# Nanobody design against an XRE family transcriptional regulator

The target is an XRE family transcriptional regulator from Eubacteriales, possibly a single domain of it.

Target sequence: MRQYIRYYPRLRDMREDHDLTQTQIAEVLGTVQTQYSKYEQGIQEIPFHHVITLAKLYNISLDYLAGLIDEERPLYRDAHKKR

Starting nanobody, numbered sequentially along the chain: QVQLVESGGGSVQAGGSLRLSCAASGNISSIKVMGWFRQAPGKEREGVAALLVIIGKTYYADSVKGRFTVSLDNAKNTVYLQMNSLKPEDTALYYCAAALGIGGGGGLDESGYNYWGQGTQVTVSA

Co-folded model of the target and the binder:
């Protein structure tokens, strides 16, 4: 039984899918590449406010980033479907 | 609310250059991505270029790589599309768009964009 989870593979997946480097994401978060690398590897727990920043950056639900669902759902409303 | 106004469209012979401008106004602080789209007659609208505002990362459709450059002037809240080596196939109505996040396709998927301009016509003659 796991006592807690700090490895979130979708952090790497989303970054690579958008052709971004760890250095570029670290810049977005206001940290350095080596610190962000530790978050991606699960060596250190990513602060929740950084997860929120990444969800906004990628326009993706927190549920998907955390691995709670497998459907990529946008965070923001789709402009094409807005009335 | 965000307003986008394109300018710089026109007619040019193949091999020529044009520079499109898109001035953004309103509540622009939440905008993460600025993109350019185009729609040729009888075709679906397609993503051309996009820029992730905070770090300047750019994305381009394969058909325009090496010929088109997107850039941003933060002081004027204006994004540009420099179009070089224009071809008749580039003839289209060009739209500026803005989004709150990257979304799919590196910003080239129109479904992620919340705000749109009215378009500026680019015509490239053989």
């Amino acid at each position: 039984m796991r006592q807690y989870i700090r490895y979130y593979p979708r952090l790497r997946d989303m970054r690579e899918d958008h052709d971004l480097t760890q250095t570029q994401i670290a810049e977005v978060l206001g940290t350095v590449q080596t610190q962000y690398s530790k978050y991606e590897q699960g060596i250190q727990e990513i602060p929740f406010h950084h997860v929120i920043t990444l969800a906004k950056l990628y326009n993706i639900s927190l549920d998907y980033l955390a691995g709670l669902i497998d459907e990529e759902r946008p965070l923001y409303r789709d402009a094409h479907k807005k009335r | 609310q965000v307003q986008l106004v394109e300018s710089g469209g026109g007619s040019v012979q193949a091999g020529g250059s044009l520079r499109l401008s898109c001035a953004a106004s309103g509540n622009i602080s939440s905008i993460k991505v600025m993109g350019w789209f185009r729609q040729a007659p009888g075709k679906e609208r397609e993503g051309v270029a996009a820029l992730l505002v905070i770090i300047g990362k750019t994305y381009y459709a394969d058909s325009v790589k090496g010929r088109f450059t997107v850039s941003l002037d933060n002081a004027k809240n204006t994004v540009y599309l420099q179009m070089n080596s224009l071809k008749p196939e580039d003839t289209a109505l060009y739209y500026c768009a803005a989004a709150l996040g990257i979304g799919g396709g590196g910003g080239l998927d129109e479904s992620g964009y919340n705000y749109w301009g009215q378009g500026t016509q680019v015509t490239v003659s053989a």

All structures and effects on binding are computed estimates, untested by experiment.

## 1. I102L

On this prediction, I102L would make binding stronger. In CDR3, isoleucine packs against target H18 and L57 and forms a backbone hydrogen bond with L57. Leucine keeps that bond and the H18 contact but loses the L57 packing, while binder N114 loosens from target A79. These losses do not explain the gain, though moving the side-chain branch away from the backbone may ease the loop's fit. This variant becomes the incumbent, the best design so far.

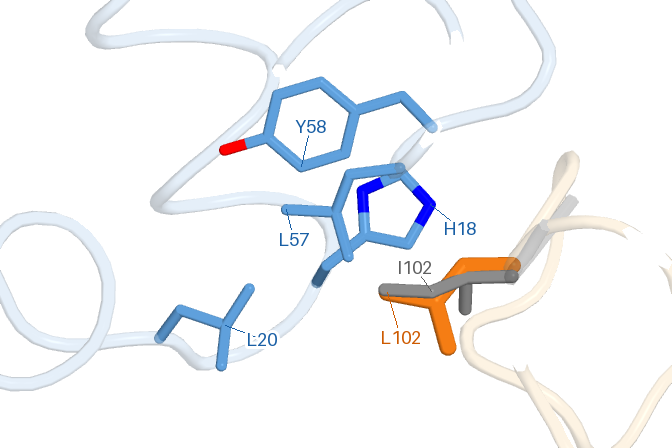
I102L beside target H18, L20, L57 and Y58, with the old side chain gray, the new one orange and target residues blue. Only one of the repeated predictions is pictured each time, with dashes for its possible hydrogen bonds; the text follows the consensus of the predictions, so the two can differ.

## 2. G103R

The G103R change is predicted to be roughly neutral for binding. The CDR3 glycine uses its backbone to hydrogen-bond with target H18 and the backbone of Y58. Arginine gives up both bonds and packs against target P74, a trade that apparently comes out even. The incumbent stays.

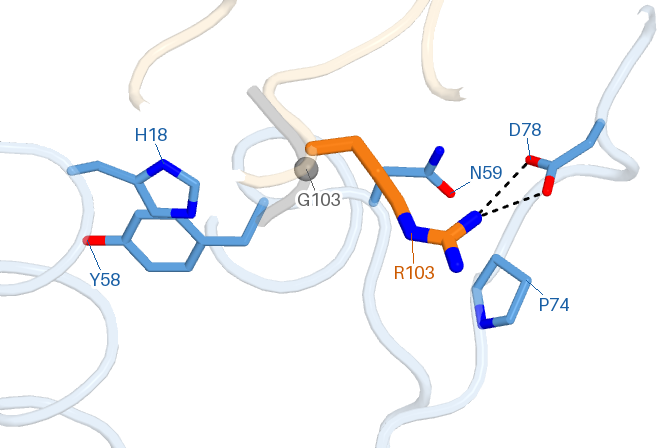
G103R with target H18, Y58, N59, P74 and D78.

## 3. L100M/G101E/N114I

The L100M/G101E/N114I change seems to hurt predicted binding badly. All three positions lie in CDR3. In the incumbent, L100 packs against target Y76, G101 grazes target K56, L57 and N59, and N114 grazes target A79 and H80. The variant has no dependable bound arrangement, so we cannot read its contacts or blame any one swap. It is discarded.

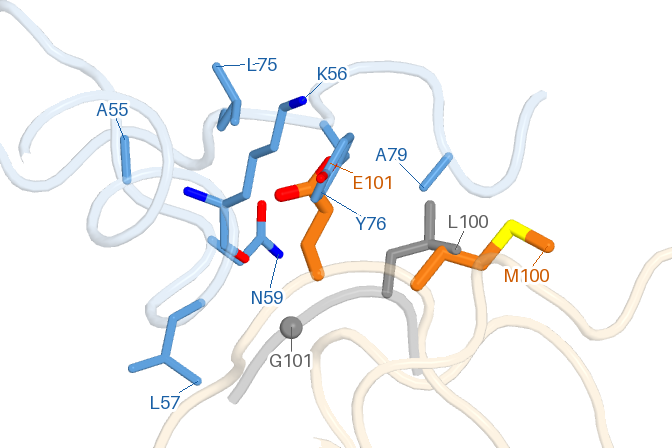
G101E and L100M, laid onto the earlier design's pose, near target K56, L57, N59 and Y76.

## 4. I55V/L100G/G103I

The I55V/L100G/G103I variant is predicted to bind far less avidly than the incumbent. It shortens CDR2 residue I55, which rests on target Q24, E27 and V28, removes the side chain that meets target Y76, and puts a branched residue at the hydrogen-bonding glycine. No convincing complex emerges. With three contact points altered together, the cause stays open, and none of the swaps is kept.

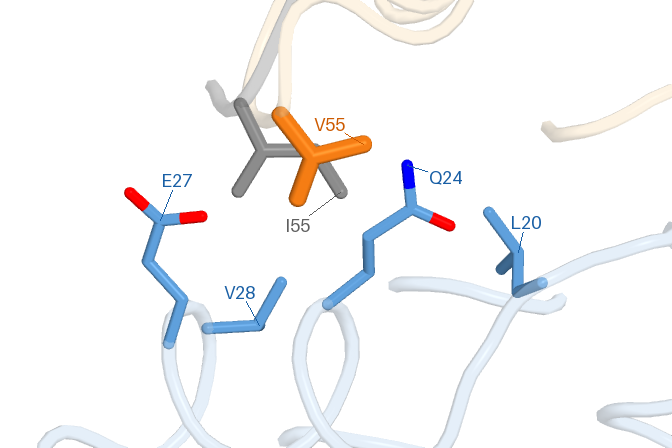
I55V beside target L20, Q24, E27 and V28.

## 5. K32I/G101V/G103N

For predicted binding to the target, K32I/G101V/G103N is strongly detrimental. K32, in CDR1, only brushes target Y76, while the two CDR3 glycines lie along the target's K56 to N59 stretch. The variant cannot be placed reliably on the target. Glycine needs little room and allows unusual backbone angles, so replacing two may distort the loop, although K32I could also contribute. The incumbent holds.

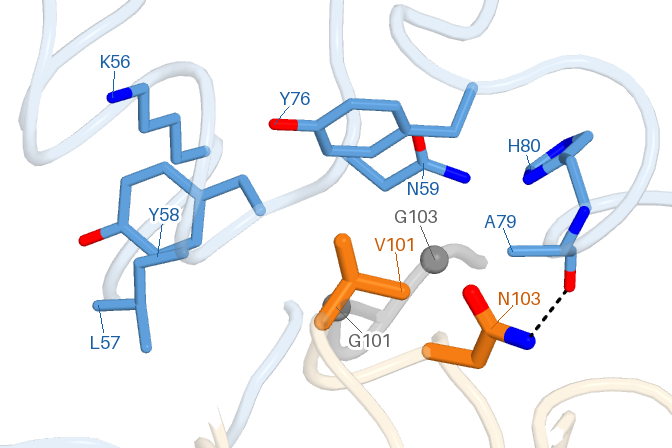
G101V and G103N near target K56, L57, Y58, N59 and Y76.

## 6. Y59A

Our calculations indicate that Y59A disfavors complex formation. This CDR2 tyrosine packs against target H18 and hydrogen-bonds to its backbone, and alanine makes no lasting contact. The nanobody shifts: its L52 leaves target L57 and its I55 leaves target E27 and V28, although its L102 gains target Y58. The tyrosine therefore appears to hold its neighbors in position, and it is retained.

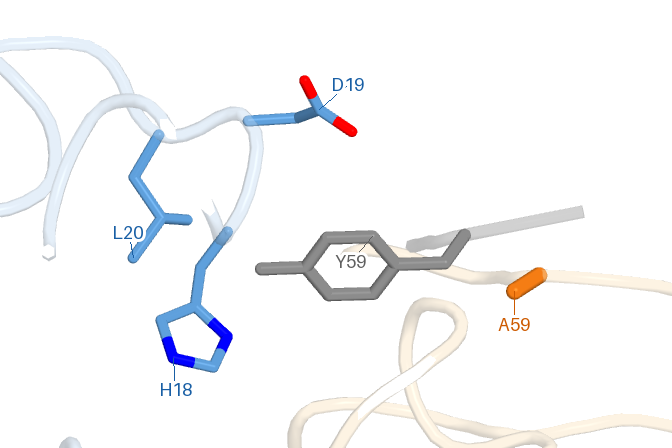
Y59A beside target H18, D19 and L20.

## 7. I55Y

On this prediction, I55Y would make binding much weaker. Isoleucine fits against the target helix carrying Q24, E27 and V28, whereas the tyrosine variant finds no credible docking position. Since this is a single swap, the loss belongs to binder position 55, where an aromatic ring is probably too bulky. The swap is dropped.

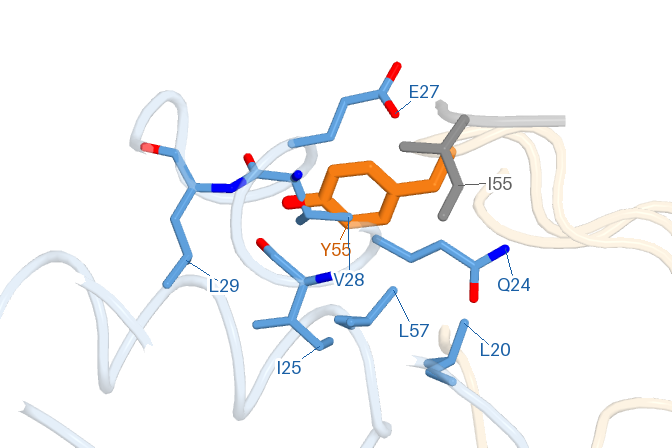
I55Y, laid onto the earlier design's pose, among target L20, Q24, E27 and V28.

## 8. G101D

The G101D change hurts predicted binding. Where the CDR3 glycine only skims target K56, L57 and N59, aspartate packs against K56 and forms a salt bridge with it. However, the nanobody now binds in a different orientation. A plausible reading is that the original arrangement cannot accommodate the side chain, and the new charge pair does not repay the rearrangement. Glycine stays.

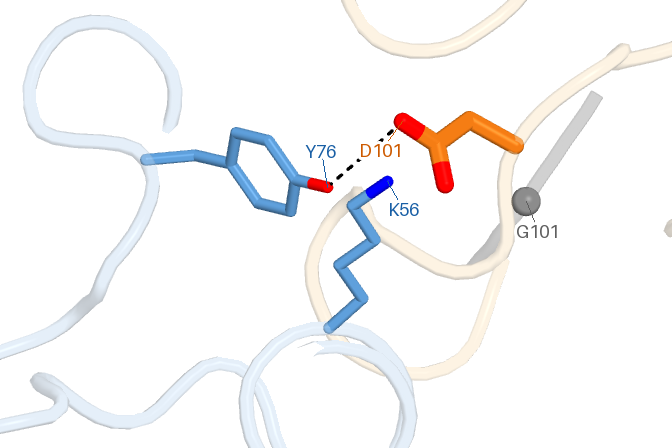
G101D near target K56 and Y76, with the old binder laid onto the new pose.

## 9. G105R

The G105R change seems to help predicted binding. Neither glycine nor arginine at this CDR3 position keeps a steady contact with the target, so the contacts offer no explanation. Reduced loop flexibility or a longer-range charge effect is possible, but both are conjecture. The variant becomes the incumbent, carrying I102L and G105R.

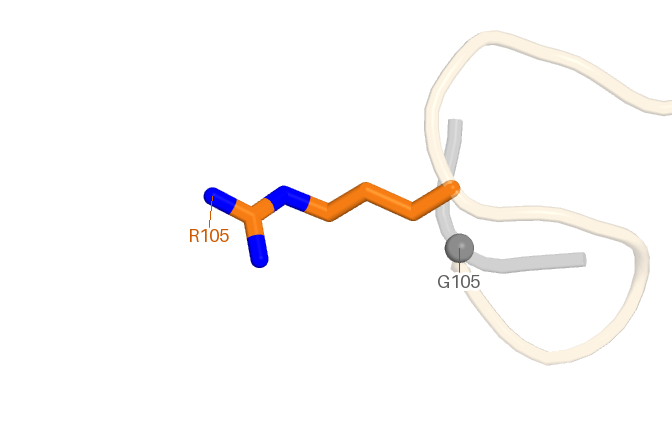
G105R, with no target residue close enough to be drawn.

## 10. V53I/I55V/N114H

The V53I/I55V/N114H variant is predicted to bind more avidly than the incumbent. CDR2 position 53 makes no steady contact with either side chain. Binder V55 keeps target Q24 and E27 but no longer reaches V28. In CDR3, N114 only grazes target H80, whereas histidine hydrogen-bonds to the backbone of target R77 and packs against A79. Binder L52 also gains target L20, and binder L102 loses the packing on target L57 that it has regained in the incumbent.

The histidine's new contacts are a tempting explanation, but no swap is isolated. All three pass into the new incumbent.

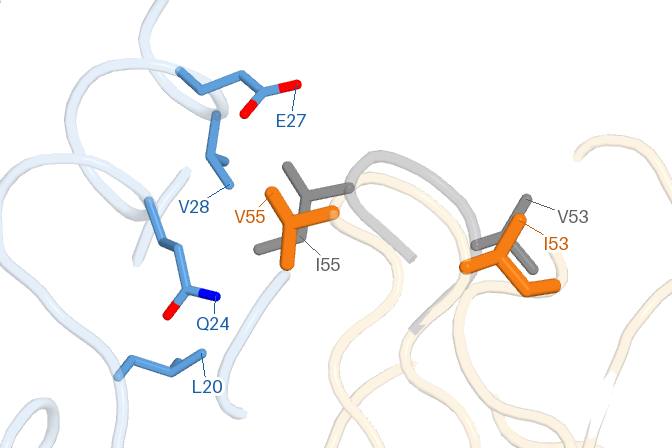
I55V and V53I near target L20, Q24, E27 and V28.

## 11. L100D

For predicted binding to the target, L100D is highly detrimental. Leucine packs against target Y76, while aspartate loses that contact and just brushes target K56 and L57. Binder H114 moves onto Y76 and gives up target R77 and A79, and binder L102 picks up target L57. A short, charged side chain is probably a poor partner for the aromatic ring, and the disturbance spreads through CDR3. Leucine is kept.

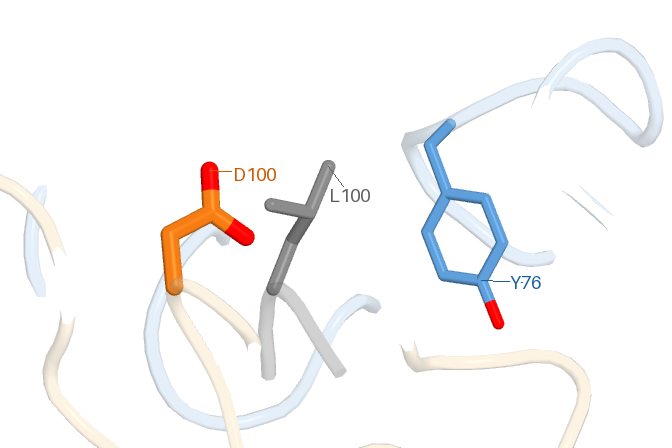
L100D beside target Y76.

## 12. K32L/I54P/G103R

Our calculations indicate that K32L/I54P/G103R is about neutral toward complex formation. In CDR1, leucine packs against target L57, which lysine only grazes. In CDR2, proline largely loses the isoleucine's hold on target V28. Binder R103 trades the glycine's hydrogen bonds for packing on target P74 and a salt bridge with D78. Binder S111 also packs against D78 and forms a backbone hydrogen bond with target A79. Gains and losses may cancel, and the incumbent stands.

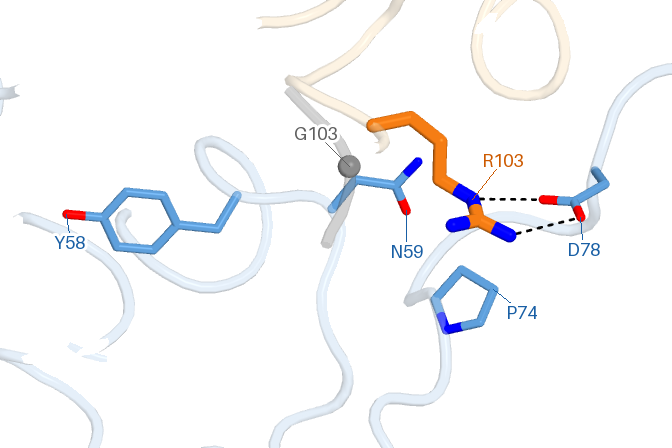
G103R with target Y58, N59, P74 and D78.

## 13. V55Y/K57W/L100I

On this prediction, V55Y/K57W/L100I would make binding far weaker. In the incumbent, binder K57 in CDR2 packs against target D19 and L20 and hydrogen-bonds to the D19 backbone, V55 meets target Q24 and E27, and L100 meets target Y76. The variant yields no trustworthy complex. Tyrosine at 55 has a similar effect alone in variant 7, so it may suffice here, leaving the other swaps unjudged. None is adopted.

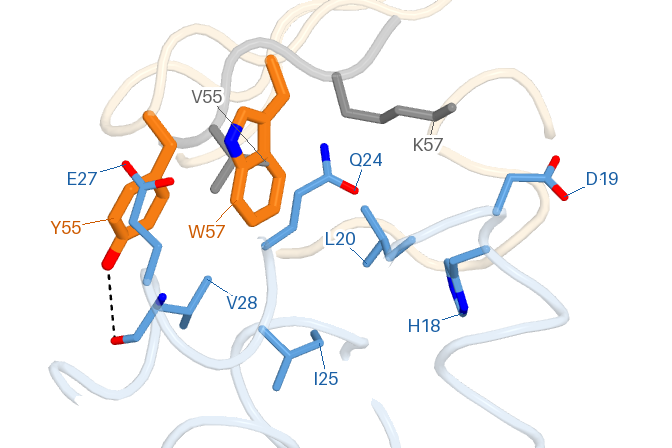
K57W and V55Y near target H18, D19, L20, Q24, E27 and V28.

## 14. Y59V

The Y59V change hurts predicted binding severely. Like alanine, valine loses both the packing and the hydrogen bond at target H18, and the nanobody shifts. Binder L52 leaves target L20 and L57, and binder V55 leaves target E27. New contacts, from binder L102 to target L57 and binder H114 to target Y76, evidently fail to compensate. Hydrophobicity alone seems unable to replace the tyrosine's reach and hydroxyl group, so the incumbent remains.

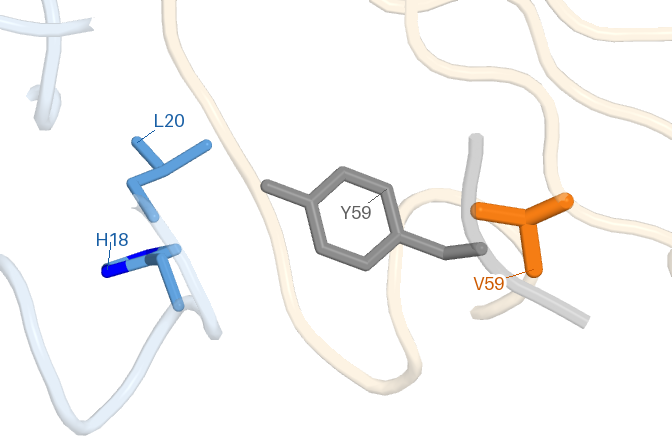
Y59V beside target H18 and L20.

## 15. G103R

The G103R change, now made alone on the current incumbent, seems to do little to predicted binding. Arginine again exchanges the hydrogen bonds to target H18 and Y58 for P74 packing and a D78 salt bridge, and binder S111 again engages target D78 and A79. This isolates G103R as sufficient for those contacts in variant 12, and shows that new contacts need not bring a net gain. Glycine is retained.

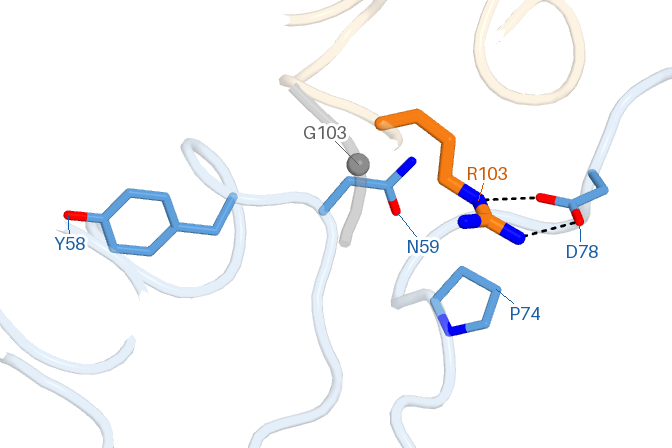
G103R near target Y58, N59, P74 and D78.

## 16. L100F/G103S/G106R

The L100F/G103S/G106R variant is predicted to bind about as well as the incumbent. Phenylalanine preserves the packing against target Y76, consistent with a need for a sizeable nonpolar side chain there. Serine loses the hydrogen bonds of binder G103, and arginine loses the faint touch of binder G106 on target H18. These CDR3 swaps are tolerated together, though their separate effects could offset one another. The incumbent is unchanged.

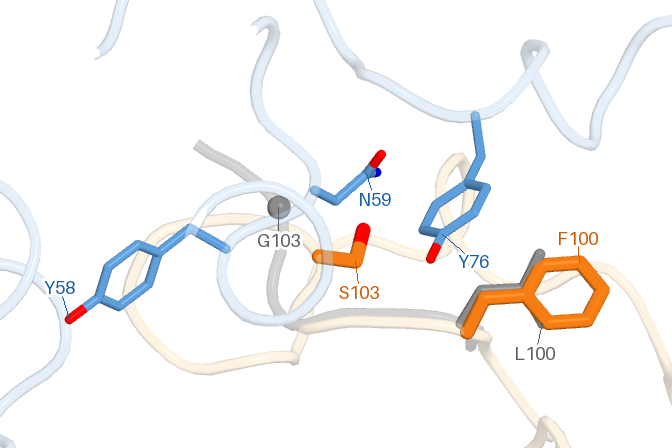
L100F and G103S near target Y58, N59 and Y76.

## 17. V55T

For predicted binding to the target, V55T is detrimental. Threonine keeps the contact with target Q24 but loses E27. It has nearly the shape of valine, with a hydroxyl in place of one methyl group, so the loss probably reflects polarity. Although glutamine and glutamate have polar tips, their carbon stems offer a nonpolar surface to pack against. Valine stays.

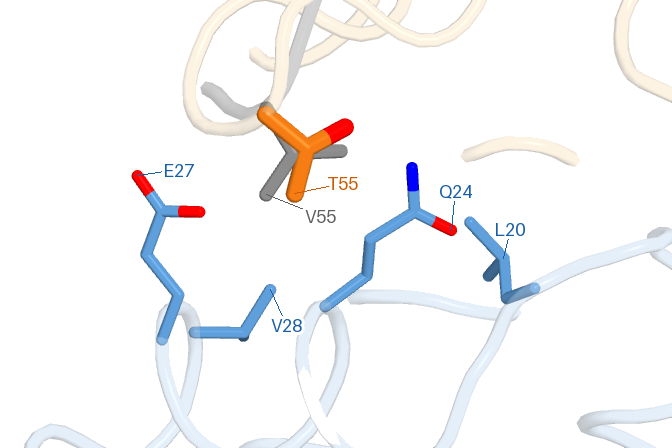
V55T beside target L20, Q24, E27 and V28.

## 18. I28T

Our calculations indicate that I28T is essentially neutral toward complex formation. Neither side chain at this CDR1 position holds a contact with the target, which probably explains why added polarity matters so little here. The swap is not carried forward.

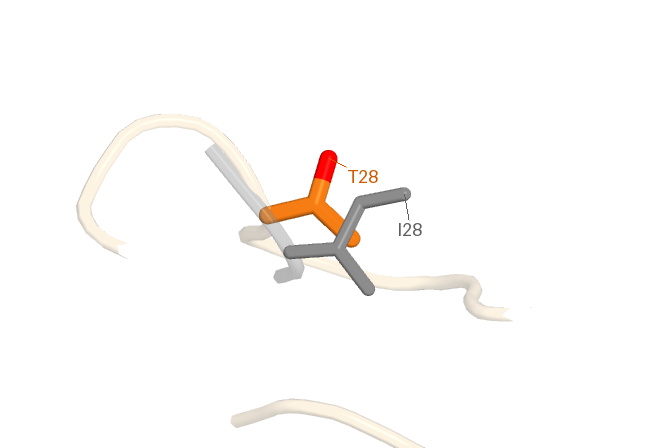
I28T, with no target residue near enough to be shown.

## 19. D109R

On this prediction, D109R would leave binding about the same. The swap reverses a charge in CDR3, but neither residue engages the target steadily. Extra positive charge is thus no general route to improvement, and the incumbent is kept.

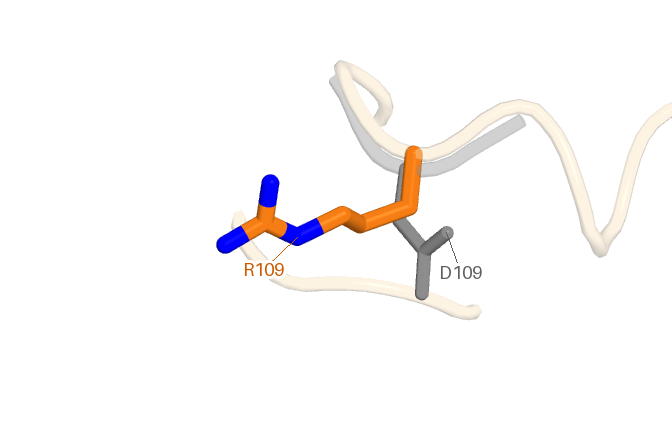
D109R, with no target residue within drawing range.

## What this target wants from a binder

The best design overall is variant 10, which carries V53I/I55V/I102L/G105R/N114H. It is predicted to bind far better than the starting nanobody, with a confidently modeled interface.

Its sequence: QVQLVESGGGSVQAGGSLRLSCAASGNISSIKVMGWFRQAPGKEREGVAALLIIVGKTYYADSVKGRFTVSLDNAKNTVYLQMNSLKPEDTALYYCAAALGLGGRGGLDESGYHYWGQGTQVTVSA

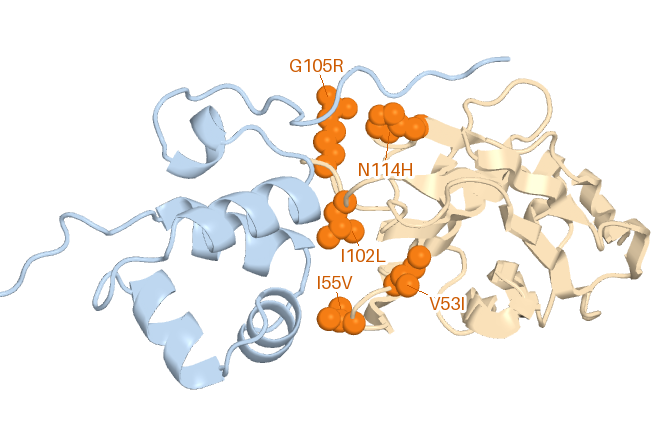
The final complex, with the target pale blue, the binder pale orange and side chains that differ from the start as orange spheres.

In CDR2, the predictions favor tyrosine at binder position 59, packing against target H18 and hydrogen-bonding to its backbone. Position 55 calls for a compact nonpolar residue, valine or isoleucine, against target Q24 and E27. Around these, binder L52 covers target L20 and L57, I54 meets target V28, and K57 holds target D19 and L20, although none of these three is tested alone.

In CDR3, the predictions favor leucine at 100 against target Y76, with phenylalanine tolerated in combination, and glycine at 101. Leucine at 102 packs against target H18 and Y58 while its backbone bonds to target L57. Position 103 accepts either glycine, bonding to target H18 and Y58, or arginine, reaching target P74 and D78. Binder H114, introduced with two other swaps, meets target R77 and A79, and binder E110 forms a salt bridge with target K81 whose contribution is untested. Arginine at 105 is favored for reasons the contacts do not reveal.

The predictions argue against alanine or valine at binder position 59, tyrosine or threonine at 55, and aspartate at 100 or 101. Overall, they favor well-fitted nonpolar packing and hydrogen bonds to the target's backbone, while the salt bridges introduced by swaps bring no net gain.